The target was a type II toxin-antitoxin system RelE/ParE family toxin from Trichonephila.

Target sequence: MYTIVYAKTARDIFSNLCGRQKDHLELTKEKLVEDPYRHSKPLKGKDHKGVRSARFGRHRILLRVDQEMSQVTIVGGDDRGRVYLH

Starting nanobody, numbered sequentially along its chain: QVQLQESGGGLVQAGGSLRLSCVASGRPISNDVMVWFRQAPGKERKFVAAIGRSLTSYAESVKGRFTISRDNAKNTVHLQMNSLKPEDTAVYYCHSRRPDSTEPYWGKGTQVTVSS

Computed backbone of the complex, before any changes:
Amino acid sequence: MYTIVYAKTARDIFSNLCGRQKDHLELTKEKLVEDPYRHSKPLKGKDHKGVRSARFGRHRILLRVDQEMSQVTIVGGDDRGRVYLH
Amino acid sequence: QVQLQESGGGLVQAGGSLRLSCVASGRPISNDVMVWFRQAPGKERKFVAAIGRSLTSYAESVKGRFTISRDNAKNTVHLQMNSLKPEDTAVYYCHSRRPDSTEPYWGKGTQVTVSS
């Protein structure tokens, strides 16, 4: 089981989501609590080392996993087809 | 802070039904993501079902057999479990989390035993 936290610079990345998409985000986060490796994929590219993505609808959660701490850190998101690392 | 108390577990024959309840106290859970997890003996805790404000999600192994619902007026979440199988034998845990919070809360669990 994993704890989910937001990186300081990413705390508000999903603040503009509407109710249904906000629900979808939160349900997706619960799957990451269970197993972030099963429910995410590595983000490709050298500049994204250790970053994984999980989809919810047309959006993405960008995250890092700390296995020793059992912690998922949300570090960014996809906004309208663009990927932001914060 | 929130406290969660599960109830409704017990012994049931395969093919039977049970209805689990999770009552929250301390604060309203109407905006929380409410989740049922289960843990079989010697196994890791596994996701069963979740409910946000309106959307639901189910593990594939329970889809079509289990239904999660909430009653915000009673600060309660339910899990209706139909067509129970021996593989459903586990301790069932209620889990609550506010959106954008790192502060999850767990119930103590309720035992469900399905005999063949």

Every structure and binding outcome described here was predicted by computation, and none was measured.

## Trial 1: L55F

The binder's CDR2 edit L55F scored far below the starting design. L55 had rested against target R20, D23 and H24, with a backbone hydrogen bond to D23. The variant could not be placed reliably on the target, perhaps because the rigid aromatic ring needed more room than this helical surface offered. The starting sequence remained the working design.

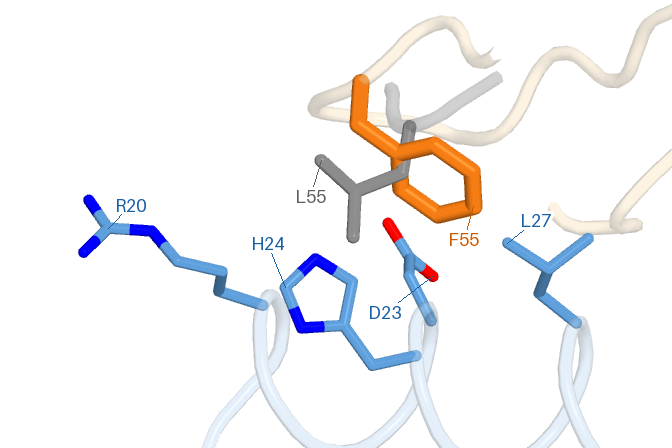
L55F beside target R20, D23, H24 and L27, with the old side chain in gray, the new one in orange and target residues in blue. Throughout, dashed lines are the polar contacts of just the one model drawn; the text goes by what most predictions agree on, which may be fewer bonds.

## Trial 2: S54A and R97Y

Predicted affinity decreased sharply with S54A in CDR2 and R97Y in CDR3. S54 had hydrogen-bonded to target D23, while R97 had formed salt bridges with target E26 and E30 and a hydrogen bond to the E26 backbone. The discarded variant had no well-defined binding mode. It lacked both a hydroxyl and a positive charge suited to these carboxylates, and either loss could have mattered.

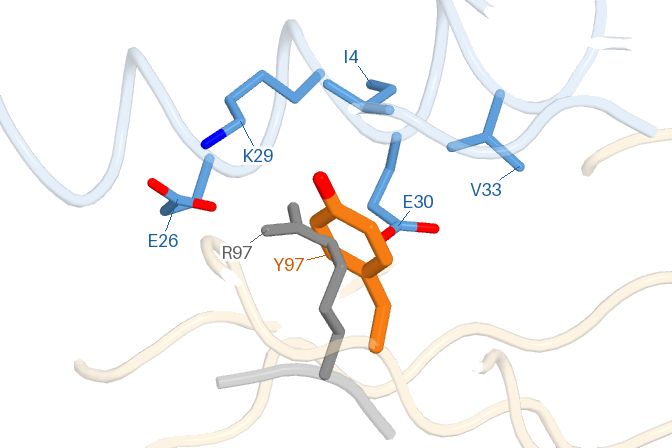
R97Y with target I4, E26, K29 and E30.

## Trial 3: V35D

V35D, in CDR1, was computed to be highly unfavorable and was dropped. Valine had packed against target E30, so aspartate probably brought two negative charges together where water could do little to screen them. No dependable complex emerged to confirm this.

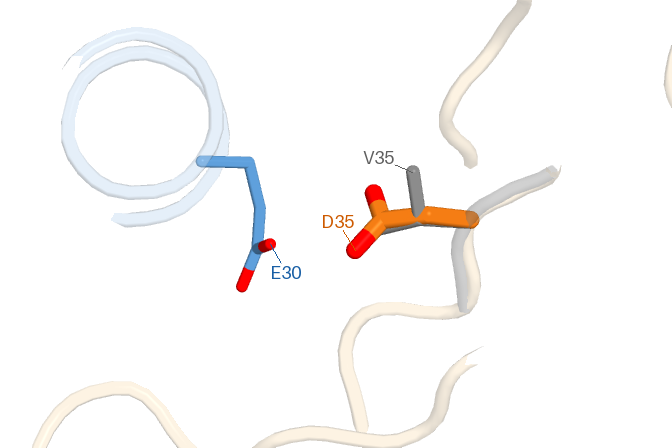
V35D laid onto the earlier pose, next to target E30.

## Trial 4: V33K, L55N, P99N and S101L

A variant with V33K in CDR1, L55N in CDR2, and P99N and S101L in CDR3 was predicted to bind far more weakly. V33 had contacted target E26 and E30, L55 the target patch around D23, and P99 target E26, whereas S101 had no consistent partner. Three nonpolar contact residues thus became polar at once. The pose was uncertain, no single cause could be identified, and none of the edits was kept.

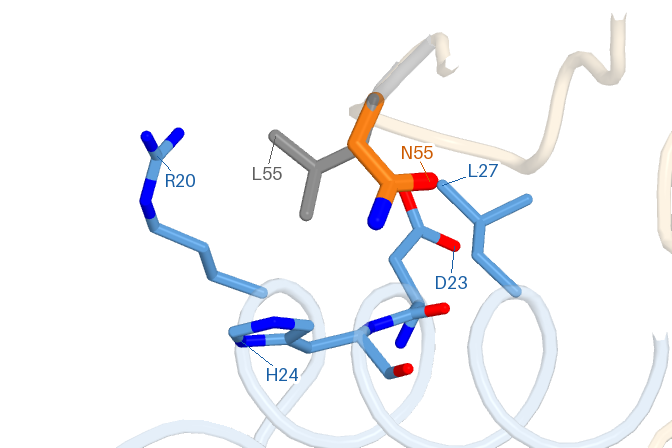
L55N superimposed on the earlier pose, with target R20, D23, H24 and L27.

## Trial 5: S54D and L55R

The CDR2 pair S54D and L55R scored far below the working design and was set aside. Both original residues had hydrogen-bonded to target D23, L55 through a backbone bond. The new aspartate may have repelled D23, and the arginine may have repelled target R20, although the variant's placement was too uncertain to tell.

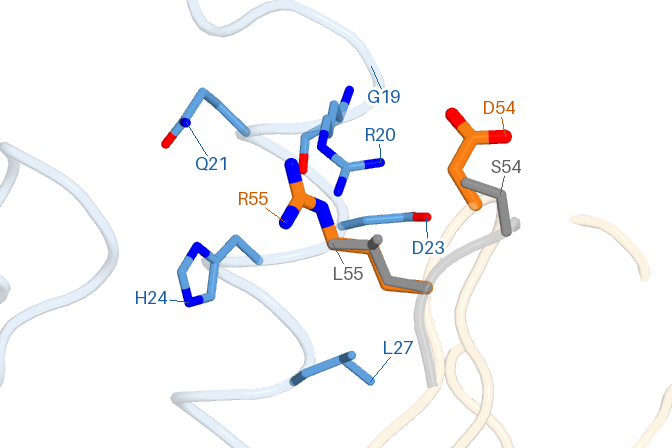
S54D and L55R laid onto the earlier pose, near target R20, D23 and H24.

## Trial 6: V35Q and L55S

Combining V35Q with L55S greatly decreased predicted affinity, leaving the working design unchanged. Glutamine put a longer, polar group where valine had met target E30, and serine replaced the leucine lying across target R20, D23 and H24. With no reliable pose, their effects could not be separated.

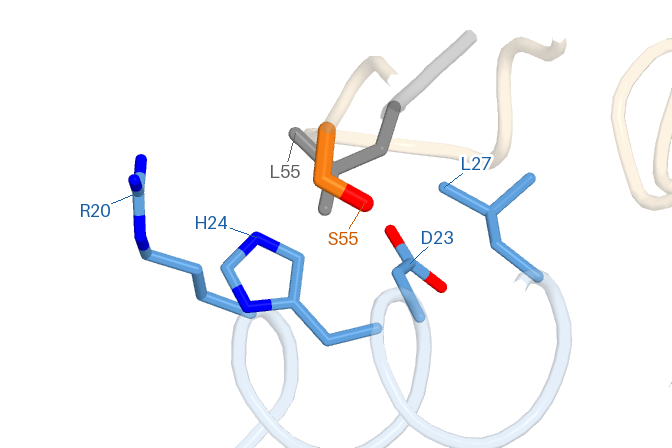
L55S with target R20, D23, H24 and L27.

## Trial 7: A50R and H95A

A50R in CDR2 and H95A in CDR3 were together computed to be strongly unfavorable, and neither was retained. A50 had only grazed target L27, as H95 had target E30, so the old contacts explained little. The variant found no convincing orientation, possibly because arginine overfilled the space available at binder position 50.

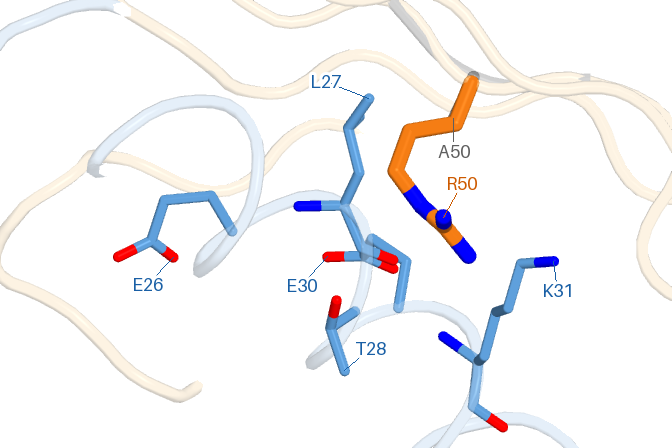
A50R overlaid on the earlier pose, with target E26, L27, E30 and K31.

## Trial 8: G52L

Predicted affinity increased with G52L in CDR2, and the edit entered the working design. Glycine had scarcely reached target D23 and L27, whereas leucine packed against both and against E26. It probably filled a gap along the helix, where a leucine and the methylene groups of acidic side chains offered nonpolar surface.

Elsewhere, binder R53 exchanged its backbone hydrogen bond to target D23 for a salt bridge. Framework F47 gained packing against target E30 but lost its backbone hydrogen bond to E34, and binder V33 no longer packed against target E26.

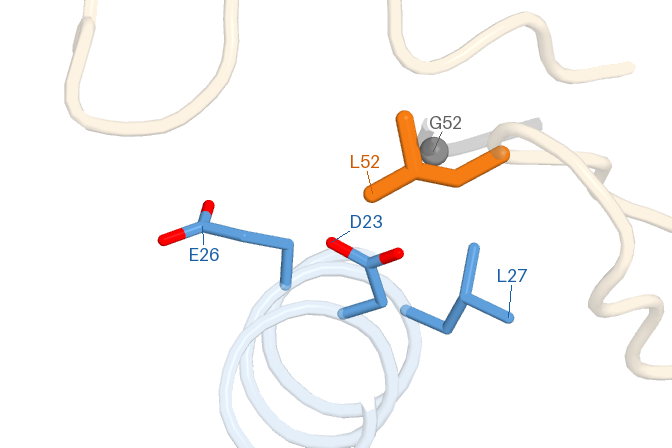
G52L with target D23, E26 and L27.

## Trial 9: R98L, P99A, T102N and P104G

With the CDR3 edits R98L, P99A, T102N and P104G, the binder was predicted to bind more tightly, and all four were carried forward. T102 had merely brushed target I4, but N102 hydrogen-bonded to the backbone of this strand residue. A99 preserved the packing against target E26, while binder positions 98 and 104 had no persistent contact before or after.

Binder F47 recovered its backbone hydrogen bond to target E34, and binder H95 lost a hydrogen bond to target E30. The asparagine amide was a plausible contributor, but this trial did not isolate it.

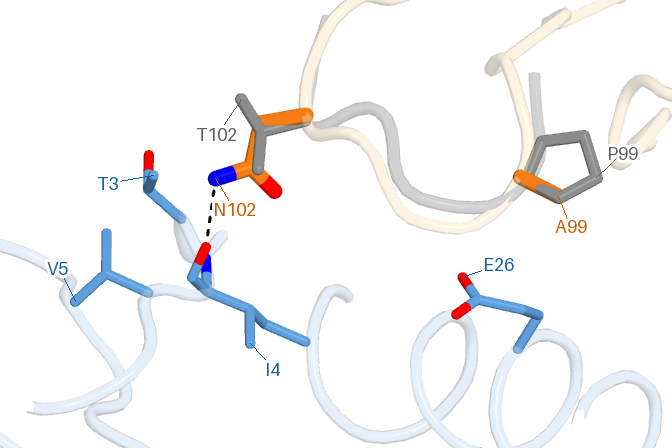
T102N and P99A with target T3, I4, V5 and E26.

## Trial 10: D100G

D100G, in CDR3, left predicted affinity essentially unchanged and was not adopted. Glycine removed a negative charge close to target E26 while preserving the backbone hydrogen bond to it, and binder S57 gained a hydrogen bond to target K31. These apparently helpful changes did not explain the flat result.

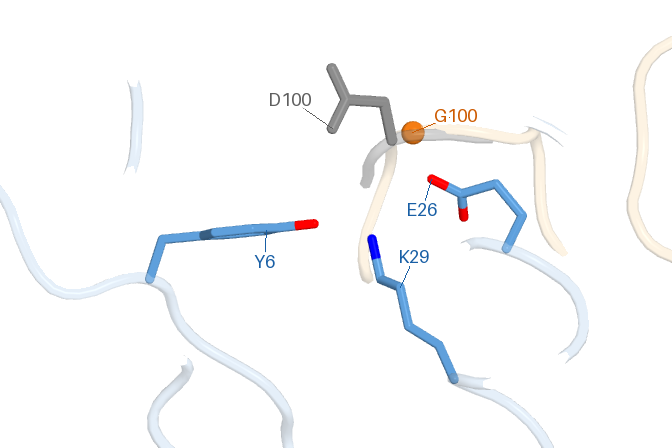
D100G with target Y6, E26 and K29.

## Trial 11: L52R and N102L

L52R together with N102L scored below the working design and was discarded. R52 formed a salt bridge with target D23 but gave up packing against L27, and L102 lay against target I4 without the hydrogen bond. Binder L55 moved its packing from target R20 to L27, and F47 lost its backbone bond to target E34. Binder V33 gained contact with target E26, and D100 a salt bridge to target K22. The added charge pairs apparently did not repay the losses.

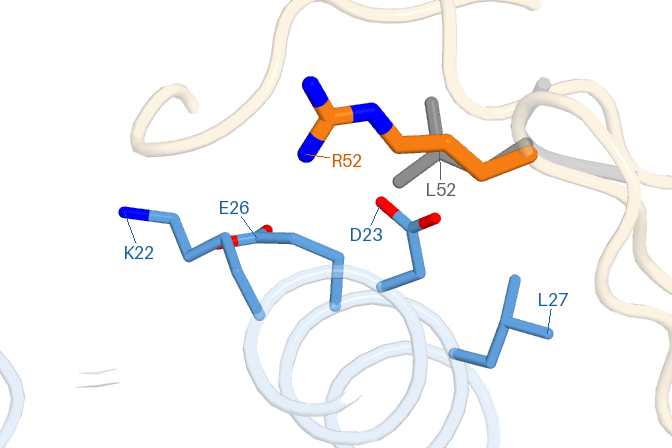
L52R with target K22, D23, E26 and L27.

## Trial 12: T56N

The CDR2 edit T56N was computed to be roughly neutral, so threonine stayed. Both side chains made only glancing contact with target L27, consistent with a position at the rim of the interface. Neighboring binder S57 lost its packing against L27.

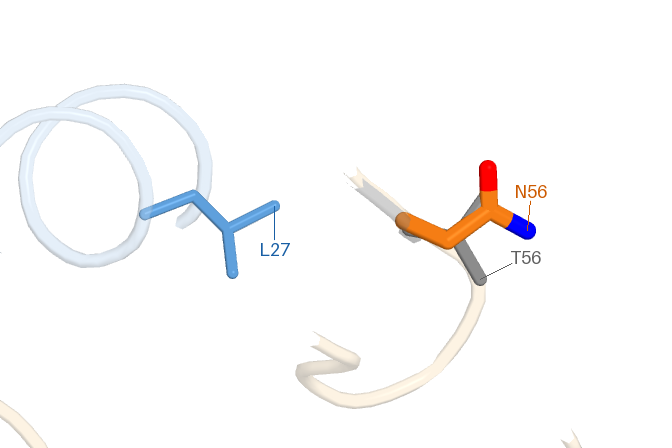
T56N beside target L27.

## Trial 13: S57F

Predicted affinity decreased with S57F in CDR2, and the edit was dropped. Serine had packed against target L27, whereas phenylalanine spread over H24, L27, T28 and K31. Binder L55 also reached L27, and binder R97 came close to the like charge of target K29. That repulsion, or the cost of covering polar groups with an aromatic ring, may have outweighed the broader contact.

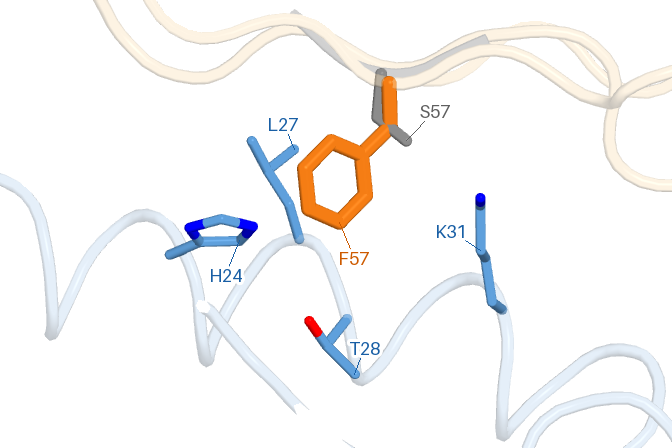
S57F with target H24, L27, T28 and K31.

## Trial 14: T56S

T56S scored about level with the working design and was not kept. Serine still only skimmed target L27, although binder S57 gained a hydrogen bond to target K31. As with T56N, the side chain at this position seemed to matter little.

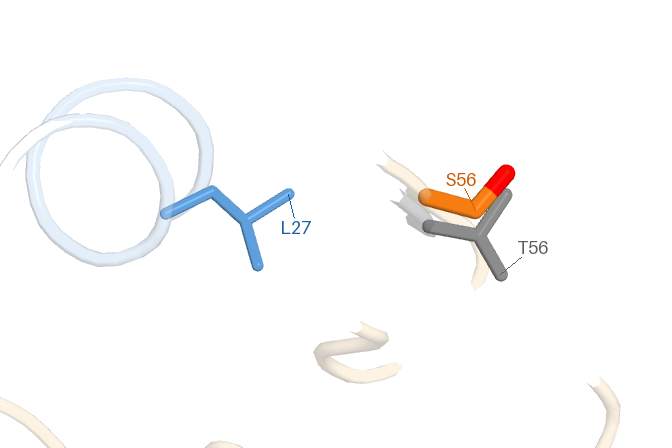
T56S beside target L27.

## Trial 15: L55A and D100G

Pairing L55A with D100G was computed to be favorable, and both joined the working design. A55 kept the packing against target H24 but not against R20 or D23. G100 again removed the charge near target E26 and retained the backbone hydrogen bond. Target K31 gained a hydrogen bond with binder S57 and a backbone hydrogen bond with binder Y58.

Because D100G alone had been neutral in the same background, the gain appeared to require L55A, by itself or in concert with glycine. The shorter side chain may have let CDR2 settle toward target K31.

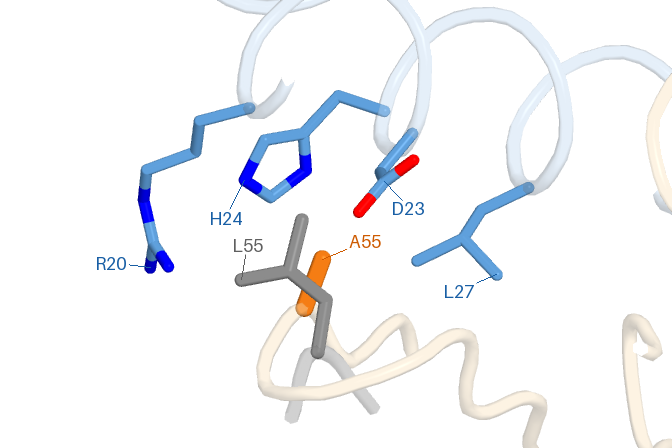
L55A with target R20, D23, H24 and L27.

## Trial 16: A50Y and A55P

The binder was predicted to bind much more weakly with A50Y and A55P, so both alanines stayed. A50 had lightly touched target L27, and A55 had rested on target H24. No trustworthy pose remained. Tyrosine may have crowded the interface, as suspected for arginine at position 50, or proline may have distorted the CDR2 backbone.

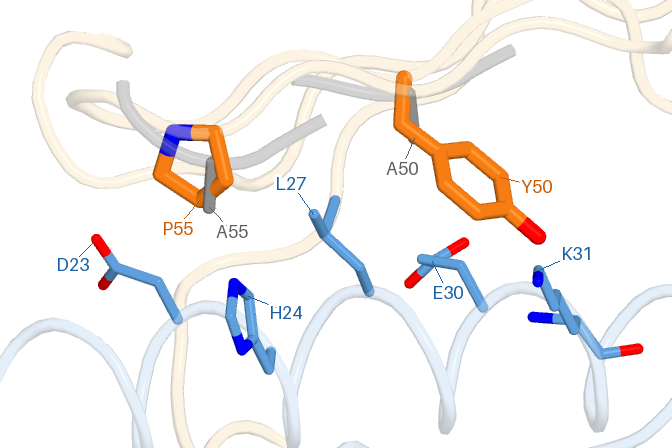
A50Y and A55P with target D23, H24, L27, E30 and K31.

## Trial 17: V35H, A50V, R53K and T56S

A large decrease in predicted affinity followed V35H, A50V, R53K and T56S, and the set was rejected. H35 lost valine's packing against target E30 and only grazed E34. V50 packed against target L27, K53 touched target D23 without arginine's salt bridge, and S56 stayed peripheral.

The binder shifted, gaining contacts from S54 and A55 to target D23 while framework F37 lost its packing against target M1, and F47 against target E30 and K31. Added bulk at binder position 35 or 50 may have displaced it. T56S, previously neutral alone, was the least likely cause.

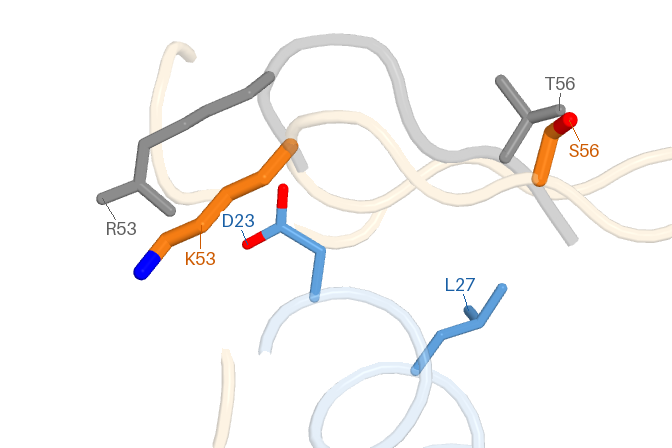
R53K and T56S with target D23 and L27.

## Trial 18: I51Y, R53H, R97Y and N102Y

I51Y and R53H in CDR2, combined with R97Y and N102Y in CDR3, scored far below the working design and were not retained. I51 had hardly met target L27, but the other residues had supplied salt bridges to target D23, E26 and E30 and hydrogen bonds to the E26 and I4 backbones. As in the earlier variant containing R97Y, no clear binding mode emerged. This suggested a need for R97, though it was never edited alone.

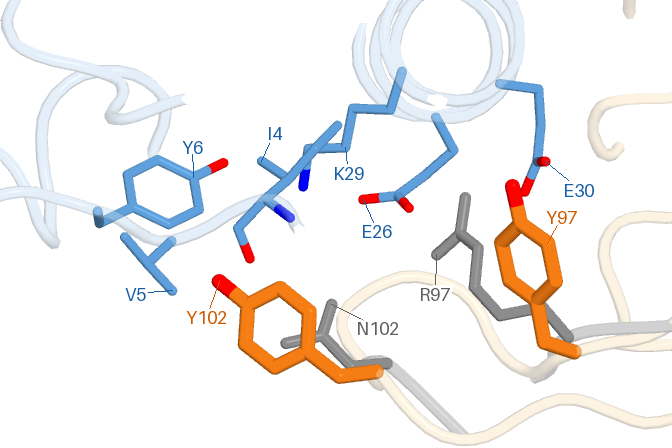
R97Y and N102Y laid onto the earlier pose, near target I4, E26, K29 and E30.

## Trial 19: N102T

The reversion N102T was computed to be unfavorable, and asparagine was kept. Threonine lost the hydrogen bond to the target I4 backbone and found no lasting contact. Binder R97 and G100 also lost their backbone hydrogen bonds with target E26, while binder F37 and A55 gained packing against target E34 and D23, respectively. This single edit supported a role for N102, whose longer reach probably helped hold CDR3 against the target.

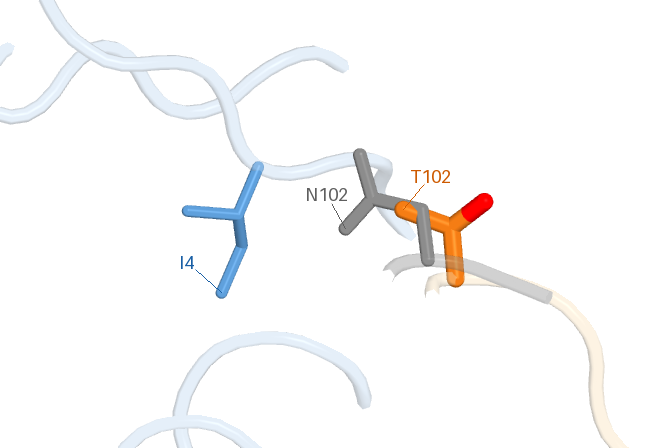
N102T beside target I4.

## The resulting design and the target's preferences

The best design was that of trial 15, which scored far above the start and carried G52L, L55A, R98L, P99A, D100G, T102N and P104G.

Final sequence: QVQLQESGGGLVQAGGSLRLSCVASGRPISNDVMVWFRQAPGKERKFVAAILRSATSYAESVKGRFTISRDNAKNTVHLQMNSLKPEDTAVYYCHSRLAGSNEGYWGKGTQVTVSS

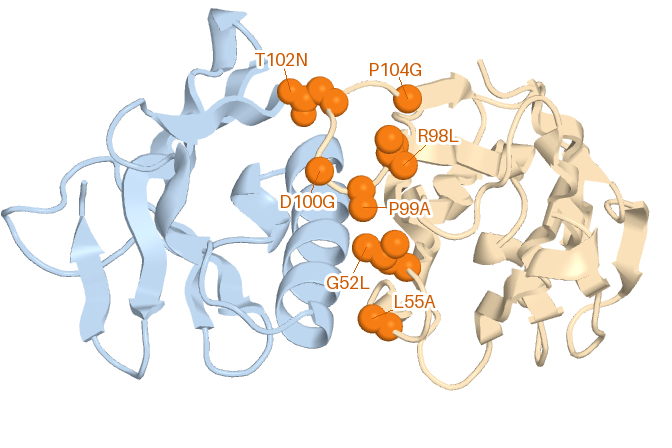
The whole final complex, with the target in pale blue, the binder in pale orange and side chains that differ from the start as orange spheres.

The predictions favored a binder that met the target's acidic helix with both positive charge and close packing. Binder R53 paired with target D23, and R97 with target E26 and E30, while leucine at binder position 52 covered target D23, E26 and L27. Binder V33 and V35 lay against target E30, F47 against target E30, K31 and E34, and F37 and W106 against target M1. Around this core, the preferred residues were a compact alanine at 55, a serine at 57 able to hydrogen-bond with target K31, and an asparagine at 102 that reached the target I4 backbone. Position 56 tolerated the small polar residues tried.

The predictions disfavored negative charge at binder position 35, phenylalanine at 55 or 57, and threonine at 102. Enlarging A50 or replacing R53 or R97 also appeared costly, although that evidence came only from combined edits. Extra contact alone did not ensure higher predicted affinity, which rose with a larger side chain at 52 but fell with one at 57.